# Shaping a minibinder for redox-active disulfide protein 2

The target is redox-active disulfide protein 2 from Clostridia.

Target sequence: MGLFGFGKNKKKDEIEKEVIKGENTNLSDKKVSIKVLGEGCEKCDKVNDNVKEAVEILNLDADIEKIEDLIEIVTYGVMSTPGIVINEKVVSVGKILKTDEIVELLKKNI

Starting binder sequence: NKEIIKKAEAMLKKLEKKAKKGNKRAKFLIKMIRKFIEKVKKDGKGAEEIFEKLVKAFEEVMND

In silico complex, binder last:
Amino acid sequence: MGLFGFGKNKKKDEIEKEVIKGENTNLSDKKVSIKVLGEGCEKCDKVNDNVKEAVEILNLDADIEKIEDLIEIVTYGVMSTPGIVINEKVVSVGKILKTDEIVELLKKNI
Amino acid sequence: NKEIIKKAEAMLKKLEKKAKKGNKRAKFLIKMIRKFIEKVKKDGKGAEEIFEKLVKAFEEVMND
Repeated sequence: MGLFGFGKNKKKDEIEKEVIKGENTNLSDKKVSIKVLGEGCEKCDKVNDNVKEAVEILNLDADIEKIEDLIEIVTYGVMSTPGIVINEKVVSVGKILKTDEIVELLKKNI
Repeated sequence: NKEIIKKAEAMLKKLEKKAKKGNKRAKFLIKMIRKFIEKVKKDGKGAEEIFEKLVKAFEEVMND
């Protein structure tokens, strides 16, 4: 993020992201891809919400997508939902993870 | 394709036995195969690739 000399109007495109993540340093420069696998169940929706909270806590630049199509879910080789996929790696299946647990899961896999 | 649907239906019958015994993976796979059959009846594009993955999952569940 070489902003000095370039961000005279304090674009903060990079600086804002750094300031926003002042609570916790982003572990990756790249956008994190997070997919929550589940067919529209309350438990799957709860995990999706908890993922959003975990992303905010870590101040991640993340793309969170909920996958509800069972055919698409099977392509990940997942036999239980909810599932969590981080950067195309299945990291959790069949668990209703709390926000704190997802924060730790993200730290281990980004 | 009718042949893929017939094979998928055969897998459903075997999985139903495991699901009645409480096998949750079998119950989940049954839902996936039923959705697959619906998709193939509407549009058979990509059916073979998806079916191969379903067969692999079926074999894993049957070894539970």

All structures and shifts in binding described here are computed predictions, and none has been checked by experiment.

## The binder's second and third helices

What happens when the binder takes Phe28 to Lys and Leu29 to Phe in helix 2, plus Ile50 to Val in helix 3?

Result: Predicted binding is weaker. Neither this variant nor the starting binder settles into a reliable position on the target, so contacts cannot explain the difference. The starting sequence remains the working design.

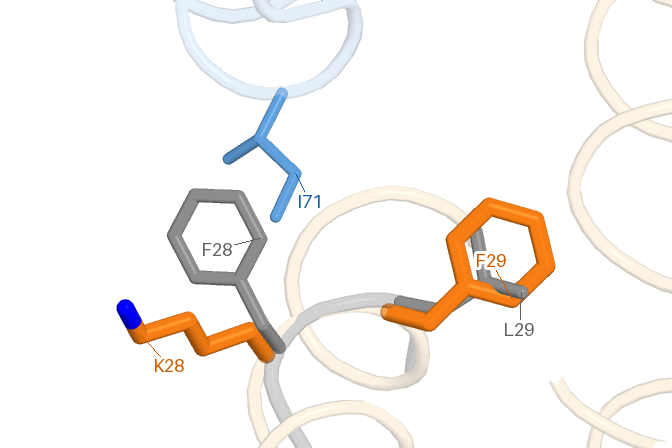
Phe28 to Lys and Leu29 to Phe, overlaid near target Ile71, with old side chains gray, new ones orange and target residues blue. Throughout, dashed lines are the polar contacts of just the one model drawn; the text goes by what most predictions agree on, which may be fewer bonds.

How do Lys31 to Leu and Met32 to Phe fare in helix 2?

Result: The pair is predicted to be deleterious and is dropped. It makes the helix more hydrophobic, but the binder still lacks a dependable placement from which to read contacts.

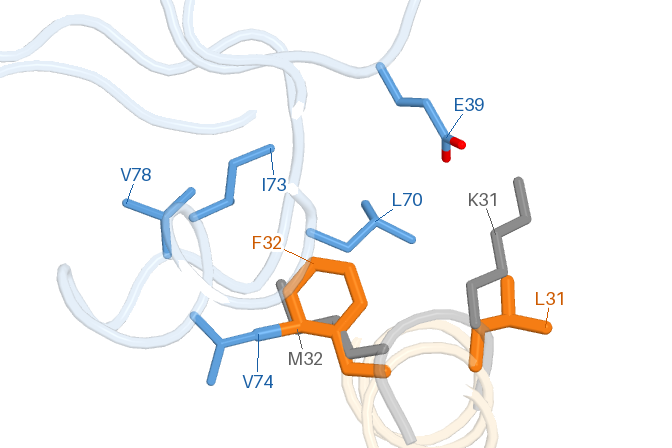
Met32 to Phe and Lys31 to Leu, with target Glu39, Leu70, Ile73 and Val74.

What about Lys35 to Ala in helix 2 and Ala57 to Met in helix 3?

Result: The modelled interface improves greatly, and this becomes the working design. The binder now has a well-defined position. Its Ala35 rests against Leu70 and Ile71 on a target helix, while its Met57 reaches Gly77 and Met79 in the target loop that follows.

Removing a long, charged lysine may let helix 2 approach the hydrophobic surface, and methionine may fill space that alanine cannot. The changes arrive together, so neither earns the credit alone.

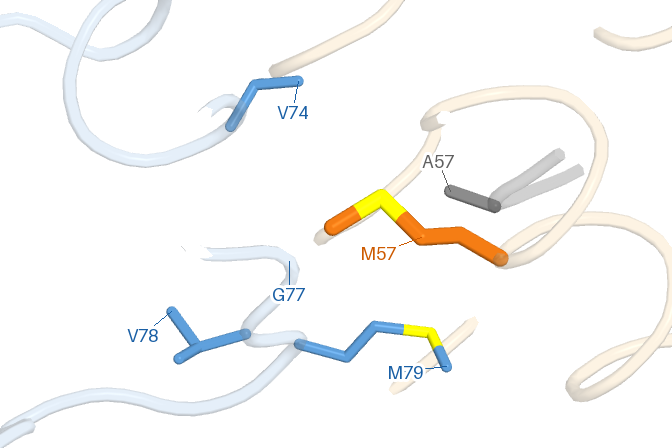
Ala57 to Met beside target Val74, Gly77, Val78 and Met79.

## Around the target's helix

What follows from Phe36 to Ser in helix 2 and Ile50 to Val in helix 3?

Result: This is a poorer predicted binder and is set aside. Position 36 only grazes target Ile71 with either side chain, while Val50 sits more snugly against target Ile71 and Val74 than isoleucine does. Binder Phe28 gains target Ser80, and binder Met32 trades target Ile73 for Leu70. These contacts do not explain the loss, though Phe36 may help support the binder's own fold.

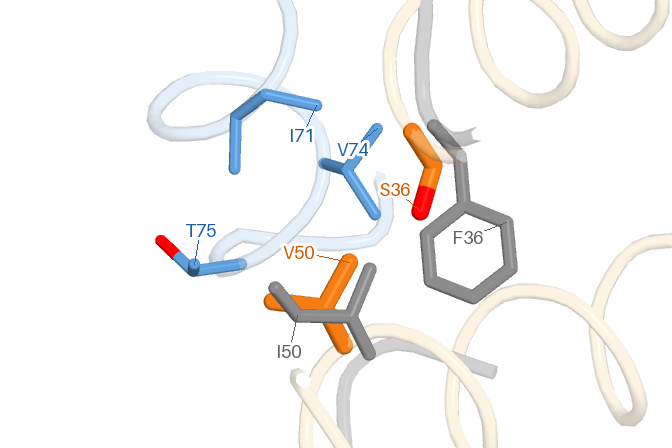
Ile50 to Val and Phe36 to Ser, with target Ile71, Val74 and Thr75.

How does the binder respond to Ile4 to Leu and Lys13 to Arg in helix 1, with Lys31 to Arg in helix 2?

Result: The set is predicted to be neutral and is not kept. Neither helix 1 position has lasting contact with the target, before or after. Arginine preserves the positive charge at 31 and its salt bridge to target Glu39. Binder Phe28 also picks up target Leu70, without evident benefit.

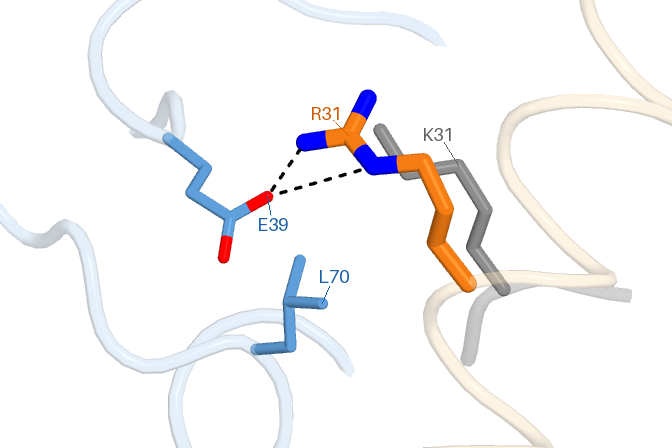
Lys31 to Arg with target Glu39 and Leu70.

What comes of Met32 to Gln, Phe36 to Tyr and Met57 to Tyr?

Result: The modelled interface deteriorates, so the working design stands. Met32 lies against target Ile73 and Val74, whereas Gln32 meets target Leu70 and Val74 and hydrogen bonds to the backbone of target Val78. Tyr57 keeps the contacts with target Gly77 and Met79 and adds a hydrogen bond to that glycine's backbone. Position 36 still just brushes target Ile71, and binder Arg25 loses target Met79.

Polar groups must shed water to enter an interface, and the new hydrogen bonds may not repay that cost.

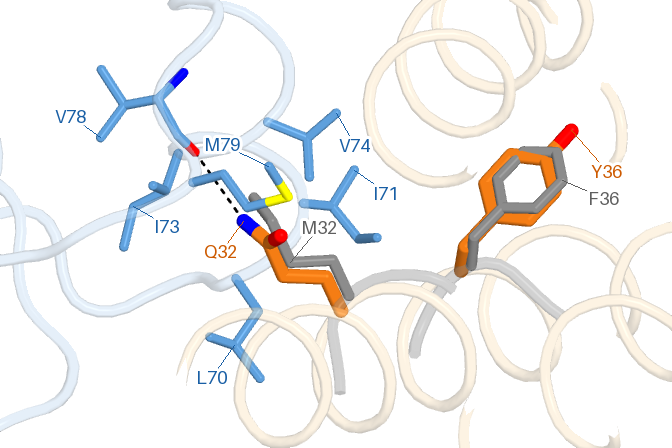
Met32 to Gln and Phe36 to Tyr, with target Leu70, Ile71, Ile73, Val74 and Val78.

Where do Arg25 to Leu, Met32 to Glu and Phe36 to Gln, all in helix 2, take the design?

Result: Predicted binding is much weaker, and the changes are discarded. The working design has Arg25 against target Met79 and Met32 against target Ile73 and Val74, but the variant cannot be placed reliably. Putting a charged glutamate on that hydrophobic patch is one plausible cause.

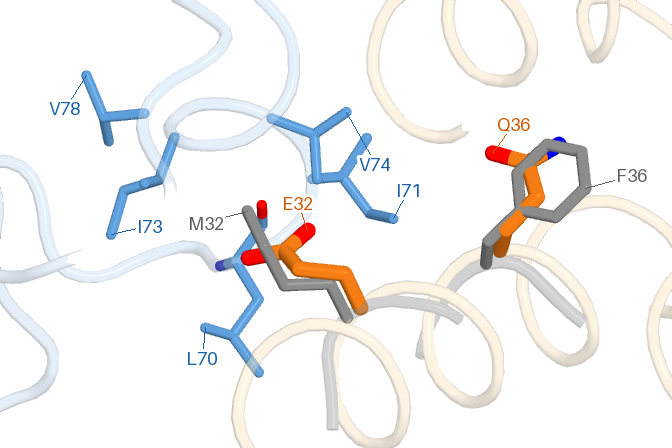
Met32 to Glu and Phe36 to Gln, overlaid near target Leu70, Ile71, Ile73 and Val74.

## The target's Met79 loop and Glu39

What is the effect of Phe28 to Tyr in helix 2, with Met57 to Val and Glu60 to Phe in helix 3?

Result: The trio is predicted to destabilize the complex severely and is left behind. All three original side chains touch target Met79, and Phe28 also meets target Thr81. Afterward, no clear binding position remains. Short, branched valine may lack methionine's reach, although either new ring could also fit poorly.

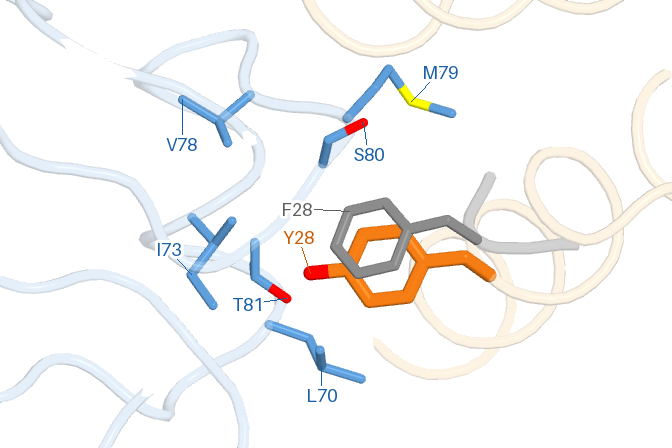
Phe28 to Tyr with target Val78, Met79, Ser80 and Thr81.

What do Lys21 to Met in helix 1 and Lys31 to Arg do together?

Result: Predicted binding is about the same, and neither change is carried forward. Position 21 makes no persistent target contact in either form. Arg31 again maintains the salt bridge to target Glu39, and binder Phe28 again gains target Leu70. Either positive side chain appears to serve at 31.

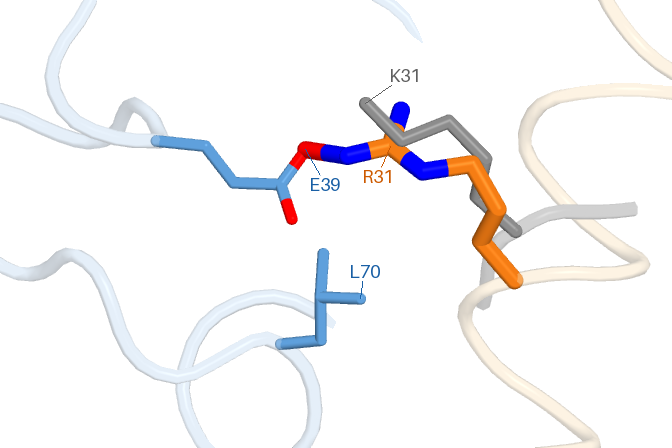
Lys31 to Arg beside target Glu39 and Leu70.

## Across the target's helix and loops

How do Phe36 to Trp, Ile50 to Leu and Lys53 to Arg play out?

Result: They give a poorer predicted binder, which is not retained. Even tryptophan at 36 only skims target Ile71. In helix 3, Leu50 replaces faint contacts with target Ile71 and Val74 by firmer ones with target Val74 and Thr75. Arg53, like lysine, lies along that latter pair and hydrogen bonds to the backbone of target Thr75. Nothing in these contacts clearly accounts for the decline.

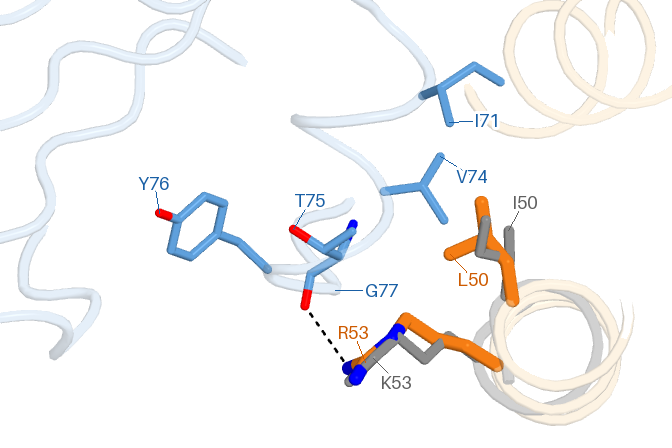
Lys53 to Arg and Ile50 to Leu, with target Ile71, Val74, Thr75 and Tyr76.

What if the changes are Lys31 to His, Phe36 to Tyr and Glu60 to Trp?

Result: The modelled interface deteriorates sharply, and the working design is unchanged. The variant has no trustworthy position on the target. Histidine is shorter than lysine and mostly uncharged at neutral pH, so it probably partners target Glu39 poorly. Tryptophan might also crowd the spot where Glu60 meets target Met79.

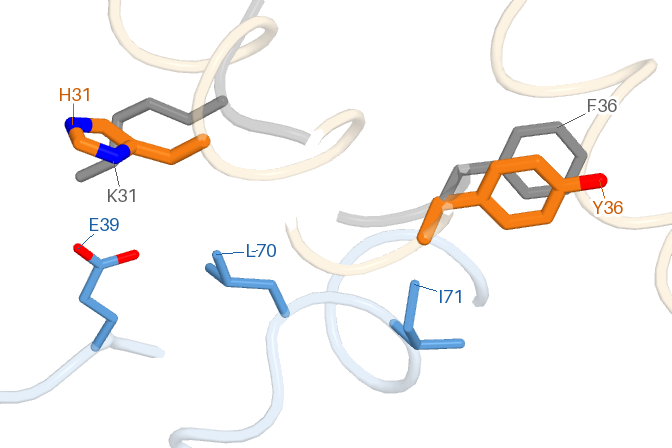
Lys31 to His and Phe36 to Tyr, with target Glu39, Leu70 and Ile71.

How does the design take Ala35 to Met, Met57 to Ile and Glu60 to Ser?

Result: This combination is predicted to be strongly deleterious and is rejected. The binder loses its defined placement. Methionine may be too large where Ala35 meets target Leu70 and Ile71, while branched Ile57 and short Ser60 may cover target Met79 less well than the residues they replace.

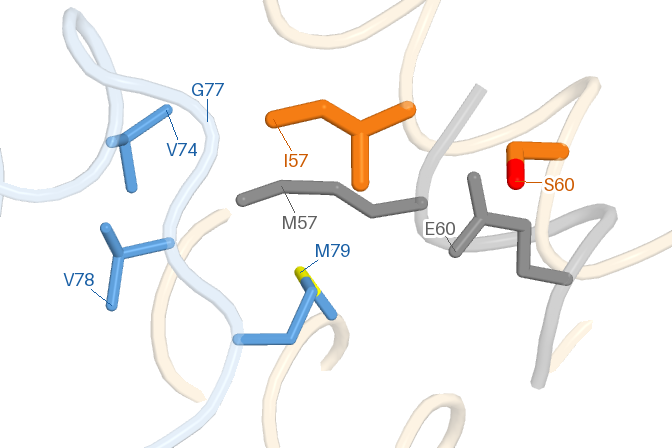
Met57 to Ile and Glu60 to Ser, with target Val74, Gly77, Val78 and Met79.

What happens with Arg25 to Val, Met32 to Tyr and Glu60 to Leu?

Result: The variant is a far poorer predicted binder and goes no further. Its position on the target becomes uncertain. A rigid tyrosine may not fit where Met32 lies on target Ile73 and Val74. Arg25 and Glu60, though charged, have carbon stems that can rest on target Met79, so purely hydrophobic replacements need not offer an advantage.

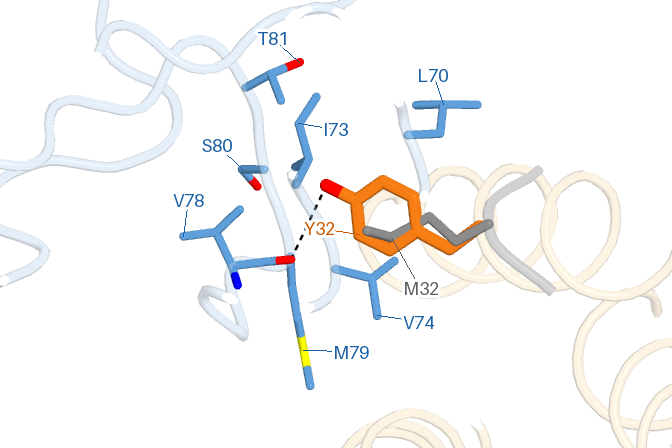
Met32 to Tyr with target Leu70, Ile73, Val74, Val78 and Met79.

And what of Phe28 to Ile and Lys31 to Phe, with Val61 to Phe in helix 3?

Result: Predicted binding is far weaker, so the working design holds. No convincing bound arrangement emerges. Phenylalanine at 31 cannot form the salt bridge to target Glu39, and the other changes reshape side chains that touch target Met79. Any of these could contribute.

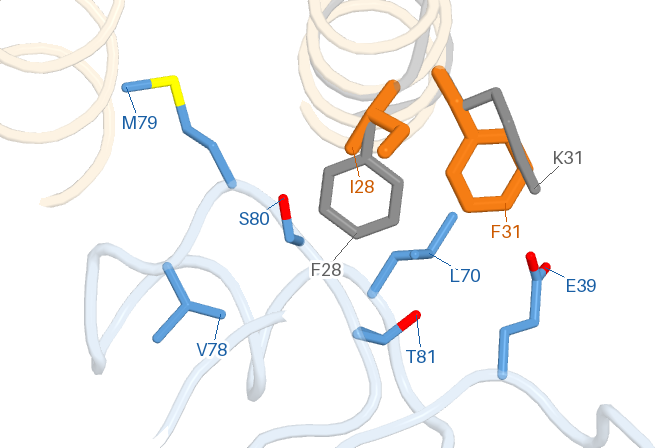
Phe28 to Ile and Lys31 to Phe, overlaid near target Glu39, Leu70, Met79 and Thr81.

What do Phe28 to Ser, Lys39 to Val and Lys53 to Gln bring?

Result: They are predicted to destabilize the complex greatly and are not adopted. The variant cannot be positioned with confidence. Serine removes the ring that meets target Met79 and Thr81, valine shortens binder Lys39's reach toward target Ile71, and glutamine replaces the lysine lying along target Val74 and Thr75. The binder may be losing support at several places at once.

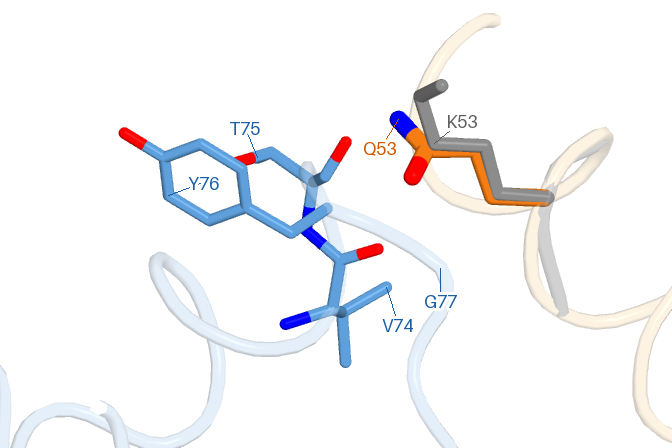
Lys53 to Gln, overlaid near target Val74, Thr75, Tyr76 and Gly77.

## Side chains around target Met79 and Ile71

How do Arg25 to Lys and Met57 to Phe compare with the working design?

Result: The pair is predicted to be neutral, so Arg25 and Met57 stay. Phe57 retains target Gly77 and Met79 and extends to target Val74 and Val78. Meanwhile, Lys25 only brushes target Met79, and binder Met32 loses target Ile73. Gains and losses may cancel, and position 57 seems able to house a nonpolar ring.

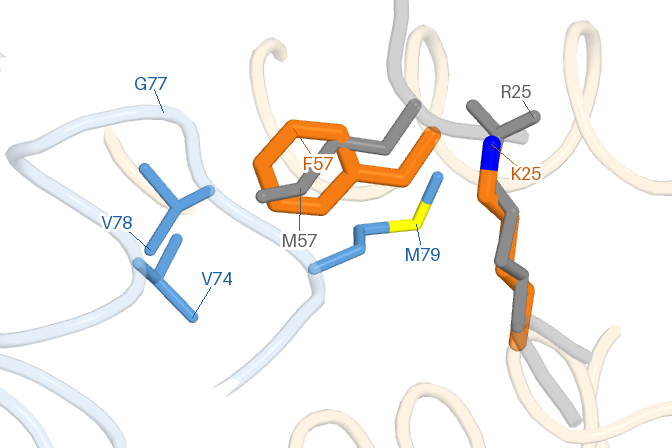
Met57 to Phe and Arg25 to Lys, with target Val74, Gly77, Val78 and Met79.

What comes of Phe28 to Met and Lys31 to Arg, with Glu52 to Ser in helix 3?

Result: Predicted binding is much stronger, and all three changes enter the working design. Met28 keeps the contact with target Met79 but gives up target Thr81. Arg31 preserves the salt bridge to target Glu39, and position 52 has no sustained target contact either way. Elsewhere, binder Leu29 now meets target Met79, binder Met32 adds target Leu70, and binder Ile50 settles against target Ile71.

Flexible methionine in place of a rigid ring may let the surrounding surface fit more closely. Lys31 to Arg appears in two neutral trials, which points toward the other changes, but nothing isolates Met28 or Ser52.

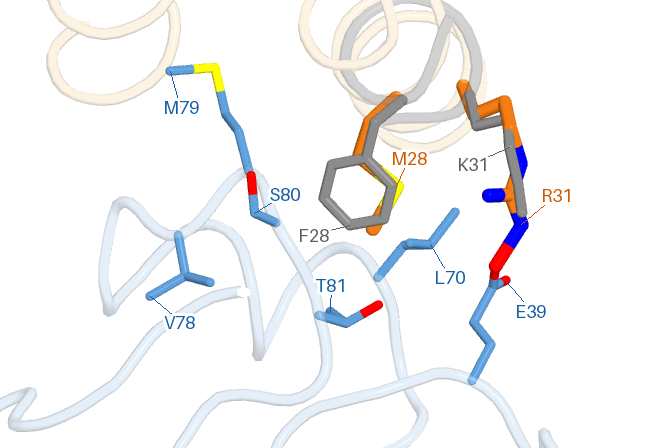
Phe28 to Met and Lys31 to Arg, with target Glu39, Leu70, Met79 and Thr81.

What is the effect of binder Lys39 to Ile and Met57 to Glu?

Result: The modelled interface deteriorates, and both changes are dropped. The binder shifts on the target. Ile39 adds target Val74 and Thr75 to the existing contact with target Ile71, while Glu57 keeps target Met79 but loses target Gly77. Binder Arg31, Met32 and Ala35 gain target Leu70, Met79 and Val74, respectively. However, binder Arg25, Met28 and Leu29 all leave target Met79, suggesting that enclosing it matters more than the added contacts.

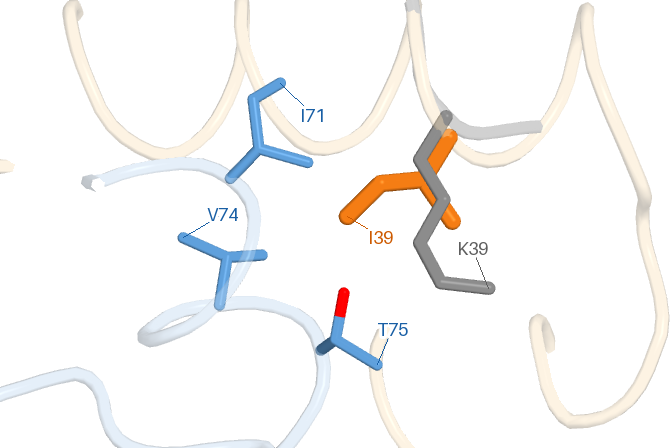
Binder Lys39 to Ile, overlaid near target Ile71, Val74 and Thr75.

## The whole interface

The best design overall carries Phe28 to Met, Lys31 to Arg, Lys35 to Ala, Glu52 to Ser and Ala57 to Met. It is a far better predicted binder than the start, with a confidently modelled interface.

Final binder sequence: NKEIIKKAEAMLKKLEKKAKKGNKRAKMLIRMIRAFIEKVKKDGKGAEEIFSKLVKMFEEVMND

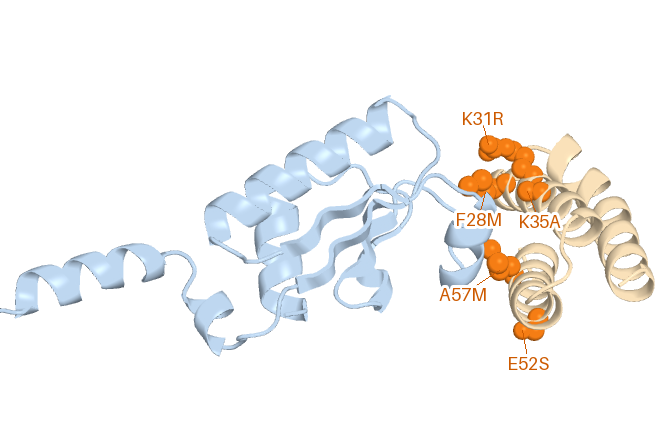
The final complex, with the target pale blue, the binder pale orange and side chains that differ from the start as orange spheres.

The predictions favor a binder that surrounds target Met79, here with Arg25, Met28, Leu29, Met57, Glu60 and Val61. Flexible, nonpolar side chains appear to suit positions 28 and 57, with phenylalanine also tolerated at 57.

Against the target's helix, from Leu70 to Thr75, they favor methionine at binder position 32 and a small alanine at 35, supported by hydrophobic Ile50 and Leu54 and the long side chains of Lys39 and Lys53. Binder Lys53 also hydrogen bonds to the backbone of target Thr75, and a positive residue at 31 pairs with target Glu39.

Because every trial combines changes, the warnings are inferences. The predictions disfavor variants that remove the positive charge at 31, put polar or aromatic residues at 32, enlarge Ala35, replace Phe36 or Glu60, or put valine, isoleucine, tyrosine or glutamate at 57. Above all, they favor a close hydrophobic fit around target Met79 and the neighboring helix over simply adding contacts or hydrogen bonds.